Scientist: The target is a MarR family winged helix-turn-helix transcriptional regulator from Rhizobium: MSQSLYDQMNLLTRKVRKVFDHHARARGITLARGRLLRLLGAASEGLPQNVIAQEIEVEGPTLVRMLDGLEAQGYLFRESDPGDRRVKLVRLTEEGRRQSAEVEALAQAFRARLQEGLAPEDVAAFERVIVMMSKNVEALA

The starting nanobody, numbered sequentially, is: QVQLVESGGGLVQAGGSLRLSCAASGSILSLSNMGWYRQAPGKQRELVAAITRSGNTYYADSVKGRFTLSRDNAKNTVYLQMNSLKPEDTAVYYCNVFGYTEYWGQGTQVTVSS

Modelled complex:
């Protein structure tokens, strides 16, 4: 089957997401909330909501509800963008950064478990394949 | 480990153009969110333009219609084409990778004389 490698990559990704979501929920964190916290933790200068929505692939109203909840918990805040007063930038509070660090530690530990038993040369080869396929996809756009 | 190297800054007259480049080491660019920030003296650093991993773009209102962001994955480089420059665009411009990991370039000075 000419797409078996791609199909296998899709299946692996879905399995990984399902297992990670299960582990994160045991700590009271949904996959989507975890992705949001990790994104903002690696975006120290803040991000507009439309950039966030696109990156974590949620609809605007869903993102607003998630942001409202996290703001109410004291993990993030919105501030006006100096370059466009109509745009609100989302930034983590100090407590939000601690929450982001906890999610990142969970993600790091999970990735380490996924890579147990892999030879370094196989990991490097896989990374090269991912990069080449990414370039091929963009060339087809 | 990723290194980001900005180039293309300089002195330009109001109304002129500059093209900033941000070259990324390694293979990260096609898998990364990339942004351009700027910081004028005495001001907060502000997001000027961004391109997400999925290819969607964002522009600050102050630069819409004047600045264009593009990505050349074959060269692992992001460009910021800056047209119709104004003295208010004077700043250090920083290239940035954000989301899940964060990297910053060292910045390139853009000075627009009146």
């Amino acid at each position: 089957m000419s797409q078996s490698l791609y199909d296998q990559m899709n299946l692996l990704t879905r399995k990984v997401r399902k297992v990670f979501d299960h582990h994160a929920r045991a700590r009271g964190i949904t996959l989507a909330r975890g992705r949001l916290l990790r994104l903002l933790g690696a975006a120290s200068e803040g991000l507009p909501q439309n950039v966030i929505a696109q990156e974590i692939e949620v609809e605007g109203p869903t993102l607003v509800r998630m942001l409202d909840g996290l703001e109410a918990q004291g993990y993030l805040f919105r501030e006006s963008d100096p370059g466009d007063r109509r745009v609100k930038l989302v930034r983590l509070t100090e407590e939000g950064r601690r929450q982001s660090a906890e999610v990142e530690a969970l993600a790091q530990a999970f990735r380490a478990r996924l890579q147990e038993g892999l030879a370094p040369e196989d990991v490097a080869a896989f990374e090269r394949v991912i990069v080449m396929m990414s370039k091929n996809v963009e060339a087809l756009a | 480990q990723v290194q980001l190297v900005e180039s293309g800054g300089g002195l330009v007259q109001a109304g002129g153009s500059l093209r900033l480049s941000c070259a990324a080491s390694g293979s990260i660019l096609s898998l990364s969110n990339m942004g351009w920030y700027r910081q004028a003296p005495g001001k907060q650093r502000e997001l000027v333009a961004a391109i997400t991993r999925s290819g969607n773009t964002y522009y600050a209102d102050s630069v819409k219609g004047r600045f264009t962001l593009s990505r050349d994955n074959a060269k692992n480089t992001v460009y910021l084409q800056m047209n119709s420059l104004k003295p208010e665009d004077t700043a250090v411009y920083y290239c940035n990778v954000f989301g899940y990991t964060e990297y910053w370039g060292q910045g390139t000075q853009v000075t627009v004389s009146s």

Where does it sit?

Colleague: Its CDR2, CDR3 and framework cover the target's helices and loops from Arg35 to Glu57, while CDR1 reaches the helix around Ile130. Structures and binding changes alike come from a computational model, not measurement.

Scientist: What about R53Y+Y58W? In CDR2, Arg53 pairs with target Glu55 but lies near Arg35, and Tyr58 rests on target Pro48 and Val51.

Colleague: Predicted affinity is essentially unchanged, so the start remains the incumbent. Tyr53 lies against Glu55 without a salt bridge. Trp58 keeps the old contacts, reaches target Val87 and hydrogen-bonds to Asn50, suggesting room for a larger ring.

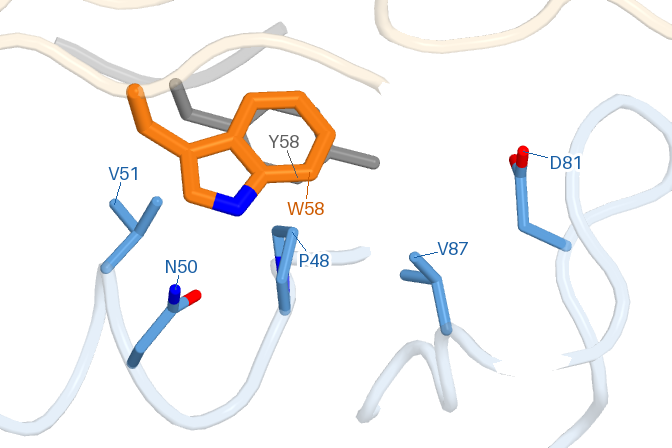
Y58W beside target Pro48, Asn50 and Val51, with the old side chain gray, the new orange and the target blue. Each close-up shows one of several predicted models, with close polar atoms joined by dashes; the text goes by what most predictions agree on, which may be fewer bonds.

Scientist: And T52L+R53S? The binder's Thr52 only grazes target Val51, Gln54 and Glu55.

Colleague: This variant is predicted to bind more tightly and becomes the incumbent. Leu52 settles against Val51 and Gln54, while Ser53 gives up the salt bridge. Better nonpolar packing or relief from Arg35's repulsion could be responsible.

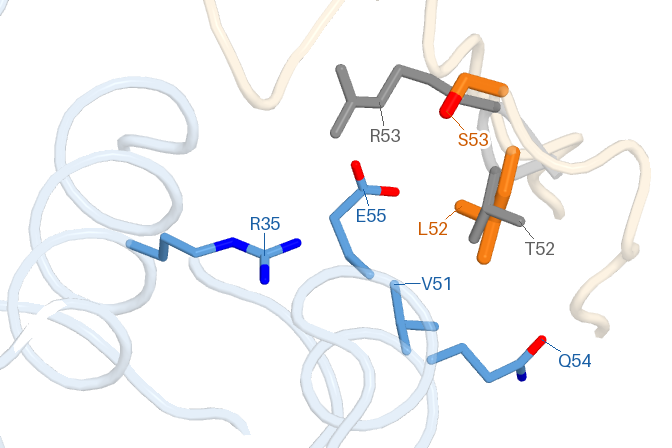
T52L+R53S with target Arg35, Val51, Gln54 and Glu55.

Scientist: What of S27T+S30R+L31V+G99D? In CDR1, Ser27 has no steady partner, Ser30 hydrogen-bonds to target Ser134, and Leu31 touches Ile130 and Ser134. CDR3's Gly99 bonds backbone to backbone with target Ala42.

Colleague: Predicted affinity decreases sharply. Arg30 lies along target Ser134, Lys135 and Glu138, but the shorter Val31 loses Ile130 and Asp99 loses the backbone bond. Either loss could matter.

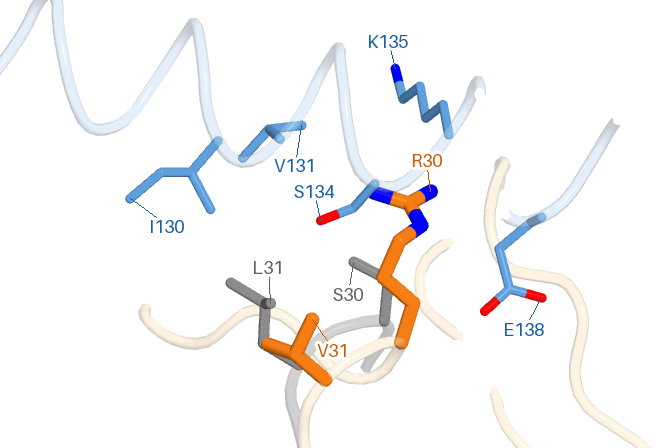
S30R+L31V near target Ile130, Ser134, Lys135 and Glu138.

Scientist: How about L29F+S30A+Y58Q+G99T? The binder's Leu29 has no lasting contact, Ser30 and Gly99 make those hydrogen bonds, and Tyr58 covers target Pro48, Asn50 and Val51.

Colleague: It is a much poorer predicted binder. No reliable pose emerges, so contacts cannot explain why.

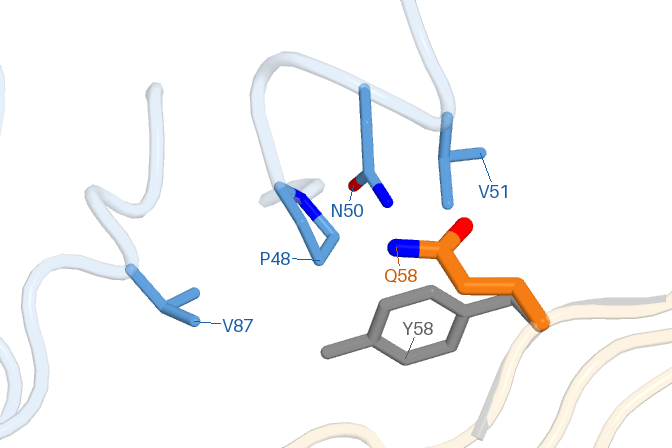
Y58Q laid onto the earlier pose, near target Pro48, Asn50 and Val51.

Scientist: And S30V+L52T, replacing the serine bonded to target Ser134 and the leucine on Val51 and Gln54?

Colleague: Predicted affinity holds about level, and the incumbent stays. Val30 contacts target Ser134, Lys135 and Glu138, while Thr52 hardly reaches its neighbors. A gain may be offsetting a loss.

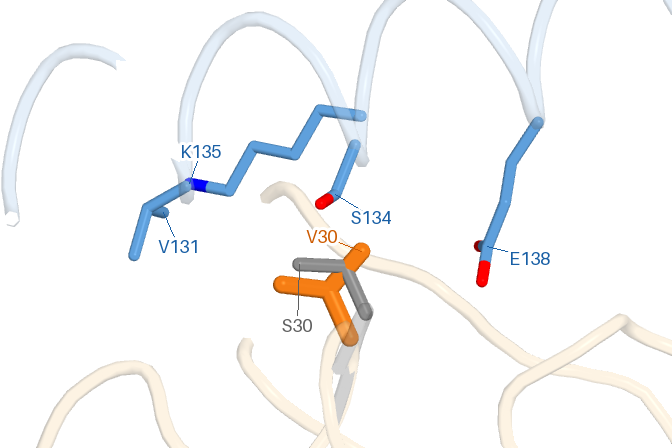
S30V beside target Ser134, Lys135 and Glu138.

Scientist: What about S27G+S30N+N33L+L52I? Besides the free Ser27 and those same two positions, it alters CDR1's Asn33, which hydrogen-bonds to target Glu55.

Colleague: It is expected to reduce affinity greatly, and no dependable pose is found. Leucine cannot supply Asn33's side-chain hydrogen bond, but that explanation is a guess.

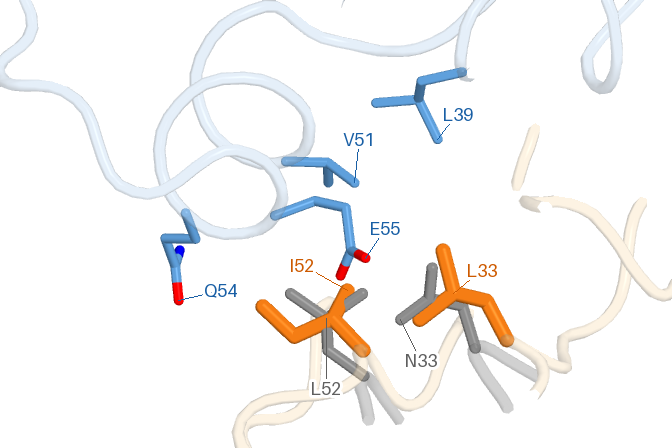
L52I+N33L with target Leu39, Val51, Gln54 and Glu55.

Scientist: And S30I+S53R+S54T+T57L? The binder's Ser30 bonds to target Ser134, Ser53 brushes Glu55, and CDR2's Ser54 and Thr57 lack steady partners.

Colleague: Predicted affinity increases, making this the incumbent. Ile30 lies across target Ser134, Lys135 and Glu138, Arg53 regains the Glu55 salt bridge, Thr54 meets Glu57, and Leu57 skims Gln54. The binder's Asn33, Leu52 and Tyr100 also gain contacts with Glu55. Broader packing probably helps, though no mutation is isolated.

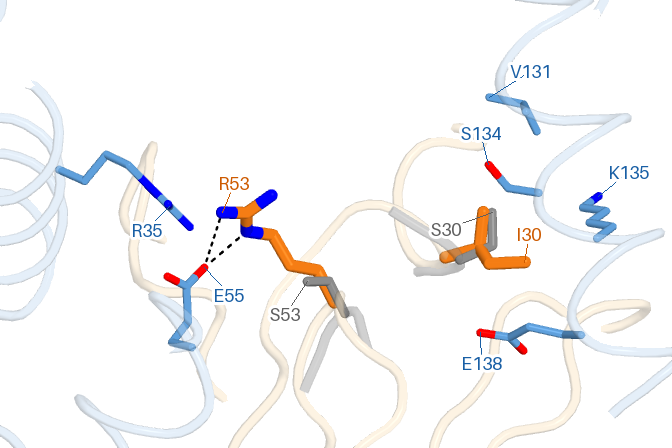
S30I+S53R with target Glu55, Ser134, Lys135 and Glu138.

Scientist: How does I30L+L52G+R53H+G99D fare? The binder's Ile30 and Arg53 make those new contacts, Leu52 touches target Gln54 and Glu55, and Gly99 bonds to Ala42.

Colleague: It is predicted to bind far more weakly. Leu30 misses target Glu138, Gly52 offers almost no packing, His53 makes a hydrogen bond instead of the salt bridge, and Asp99 again loses the backbone bond. The losses plausibly add up.

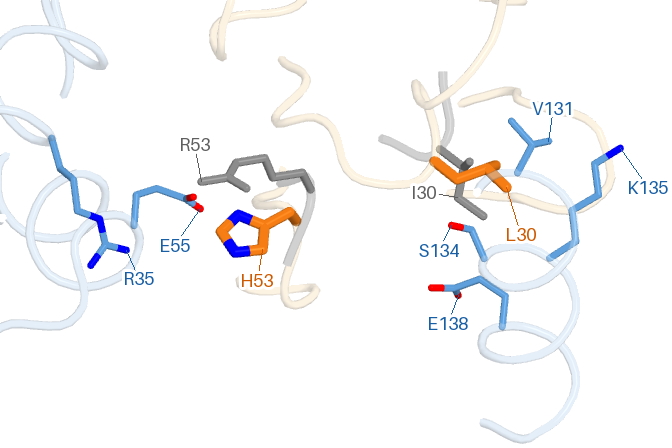
I30L+R53H near target Glu55, Ser134, Lys135 and Glu138.

Scientist: What about N56G+Y58T? The binder's Asn56 grazes target Gln54, and Tyr58 spans Pro48, Asn50 and Val51.

Colleague: The pair is predicted to weaken binding. Gly56 still grazes Gln54, and Thr58 keeps Val51 and hydrogen-bonds to Asn50 but loses Pro48. Since tryptophan was tolerated, a ring against that proline may matter.

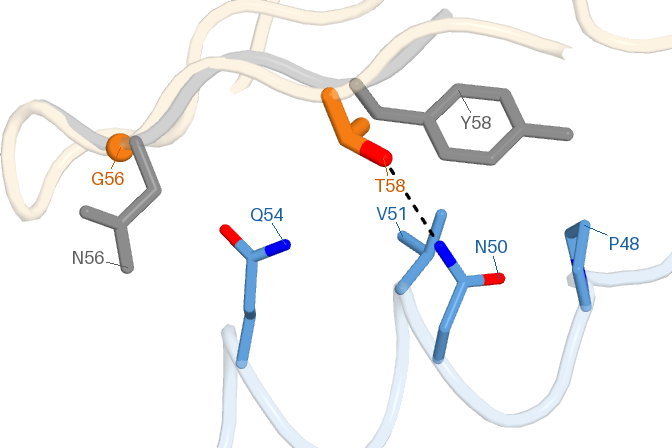
Y58T+N56G with target Pro48, Asn50, Val51 and Gln54.

Scientist: And L52Y+F98Q? Leu52 sits on target Gln54 and Glu55, and CDR3's Phe98 on target Ala43, Leu47 and Val51.

Colleague: Predicted affinity drops steeply. Gln98 retains only Ala43, while Tyr52 shifts to target Leu47, Pro48 and Val51. Polar glutamine likely suits that hydrophobic patch poorly, and tyrosine may be too bulky for leucine's spot.

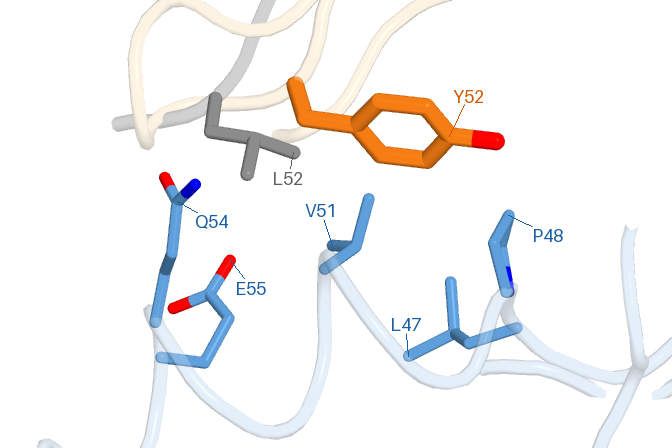
L52Y with target Leu47, Pro48, Val51, Gln54 and Glu55.

Scientist: What of I30S+T54S, restoring serines where the binder touches the target's Ser134 helix and Glu57?

Colleague: That is a poorer predicted binder. Ser30 hydrogen-bonds to Ser134 but loses the wider packing, Ser54 lets go of Glu57, and several Glu55 contacts vanish. At least one of the branched side chains appears useful.

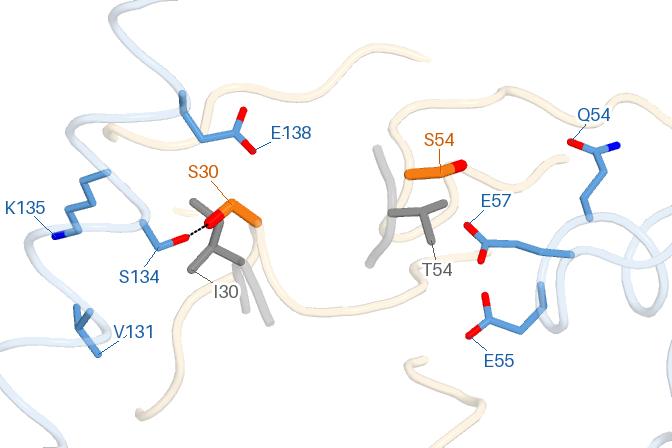
I30S+T54S near target Glu57, Ser134, Lys135 and Glu138.

Scientist: And S27D+M34T in CDR1? Ser27 now brushes target Val131, while Met34 has no steady target contact.

Colleague: This is expected to enhance affinity, and it takes over as incumbent. Asp27 rests on Val131 and forms a salt bridge with target Lys135. That charge pairing is the likelier cause, although Thr34, still without a partner, could act indirectly.

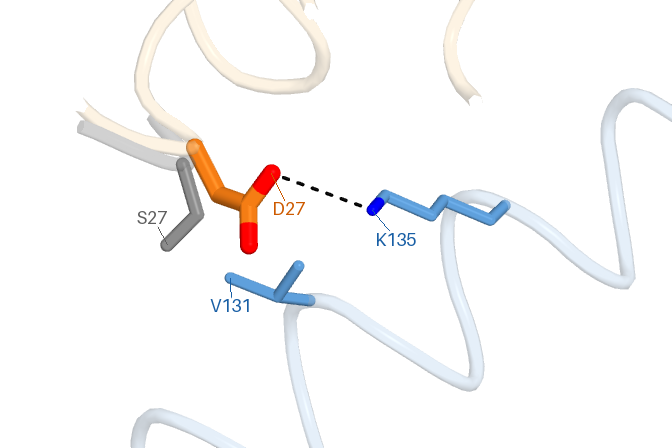
S27D beside target Val131 and Lys135.

Scientist: How about I30L+L31Y+Y100E+E102Q? Ile30 lies along the target's Ser134 helix and Leu31 on Ile130. In CDR3, Tyr100 touches target Arg38, Leu39 and Glu55, and Glu102 touches Ala42, Ala43 and Ser44.

Colleague: Predicted affinity falls substantially. Leu30 keeps only target Lys135, while Tyr31 touches Ile130 and Val131. Glu100 trades its packing for an Arg38 salt bridge, and Gln102 keeps the Ser44 hydrogen bonds. A poorer CDR1 fit is one possible cause.

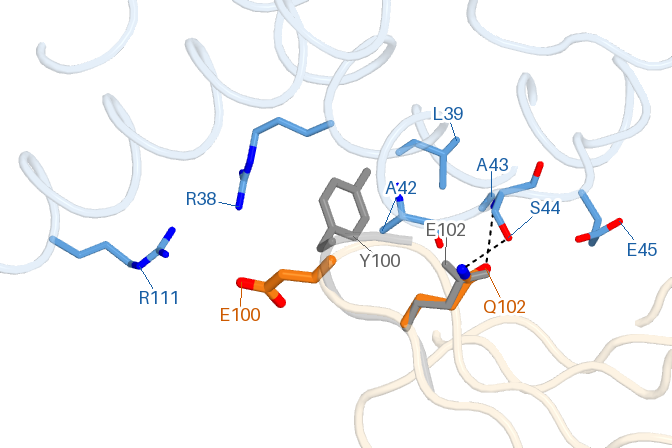
Y100E+E102Q with target Arg38, Leu39, Ala42 and Ser44.

Scientist: And I30P+L31G, changing only those CDR1 residues on target Ile130, Ser134, Lys135 and Glu138?

Colleague: It is predicted to weaken binding severely. Pro30 scarcely reaches the helix, Gly31 has no steady contact, and Asp27 leaves target Val131. Lost packing and an altered loop shape could both contribute.

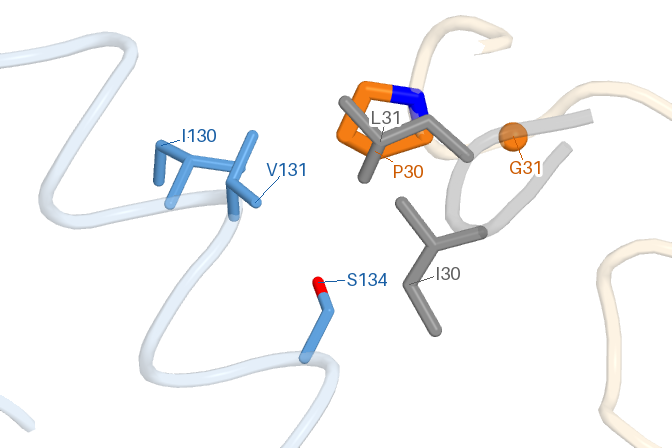
I30P+L31G near target Ile130, Val131 and Ser134, with the old binder laid onto the new pose.

Scientist: What about L52I+Y100D? Leu52 contacts target Val51, Gln54 and Glu55, and Tyr100 covers Arg38 and Leu39 and hydrogen-bonds to Glu55.

Colleague: Predicted affinity barely moves, so the incumbent stands. Ile52 keeps Gln54 and Glu55, while Asp100 forms a salt bridge with Arg38 that may compensate for the missing ring.

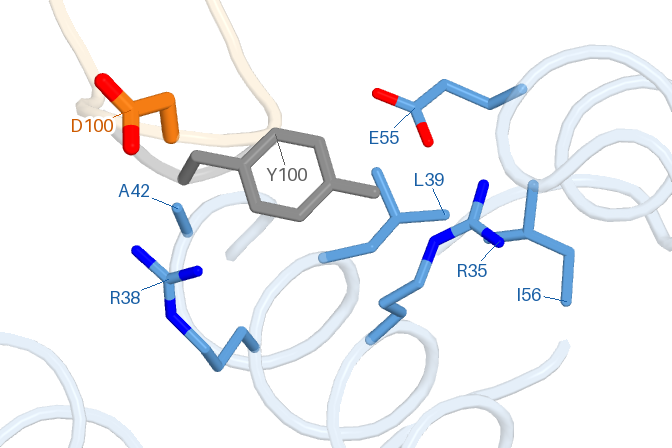
Y100D near target Arg38, Leu39 and Glu55.

Scientist: Which design is best overall?

Colleague: The one carrying S27D+S30I+M34T+T52L+S54T+T57L, with Arg53 restored. It has a confidently modelled interface and is predicted to bind far more tightly than the start: QVQLVESGGGLVQAGGSLRLSCAASGDILILSNTGWYRQAPGKQRELVAAILRTGNLYYADSVKGRFTLSRDNAKNTVYLQMNSLKPEDTAVYYCNVFGYTEYWGQGTQVTVSS

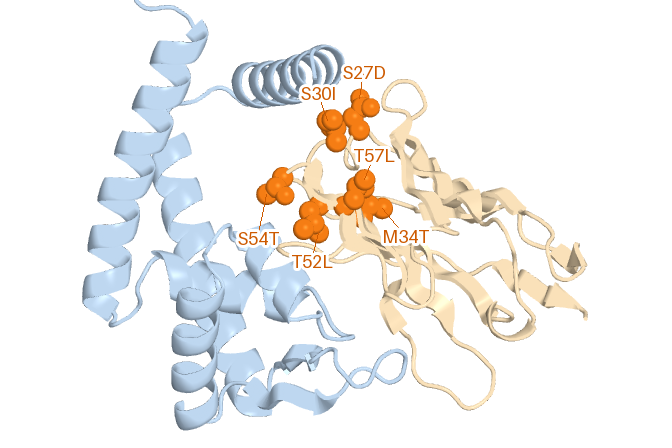
The final complex, target pale blue and binder pale orange, with changed side chains as orange spheres.

Scientist: So what does this target want?

Colleague: In CDR1, the predictions favor Asp27 opposite target Lys135, with aliphatic Ile30 and Leu31 along the same helix. Around target Val51 and Glu55, they favor a medium aliphatic residue at binder position 52, a ring at 58, and Phe98 on the hydrophobic patch. Asn33 and Arg53 give Glu55 polar partners, though position 53 tolerates alternatives, and position 100 accepts tyrosine or aspartate beside target Arg38.

The predictions argue against shrinking the CDR1 pair, removing the rings at 58 or 98, or replacing Gly99, whose backbone meets target Ala42. Because the mutations came in groups, each single-position preference remains an inference.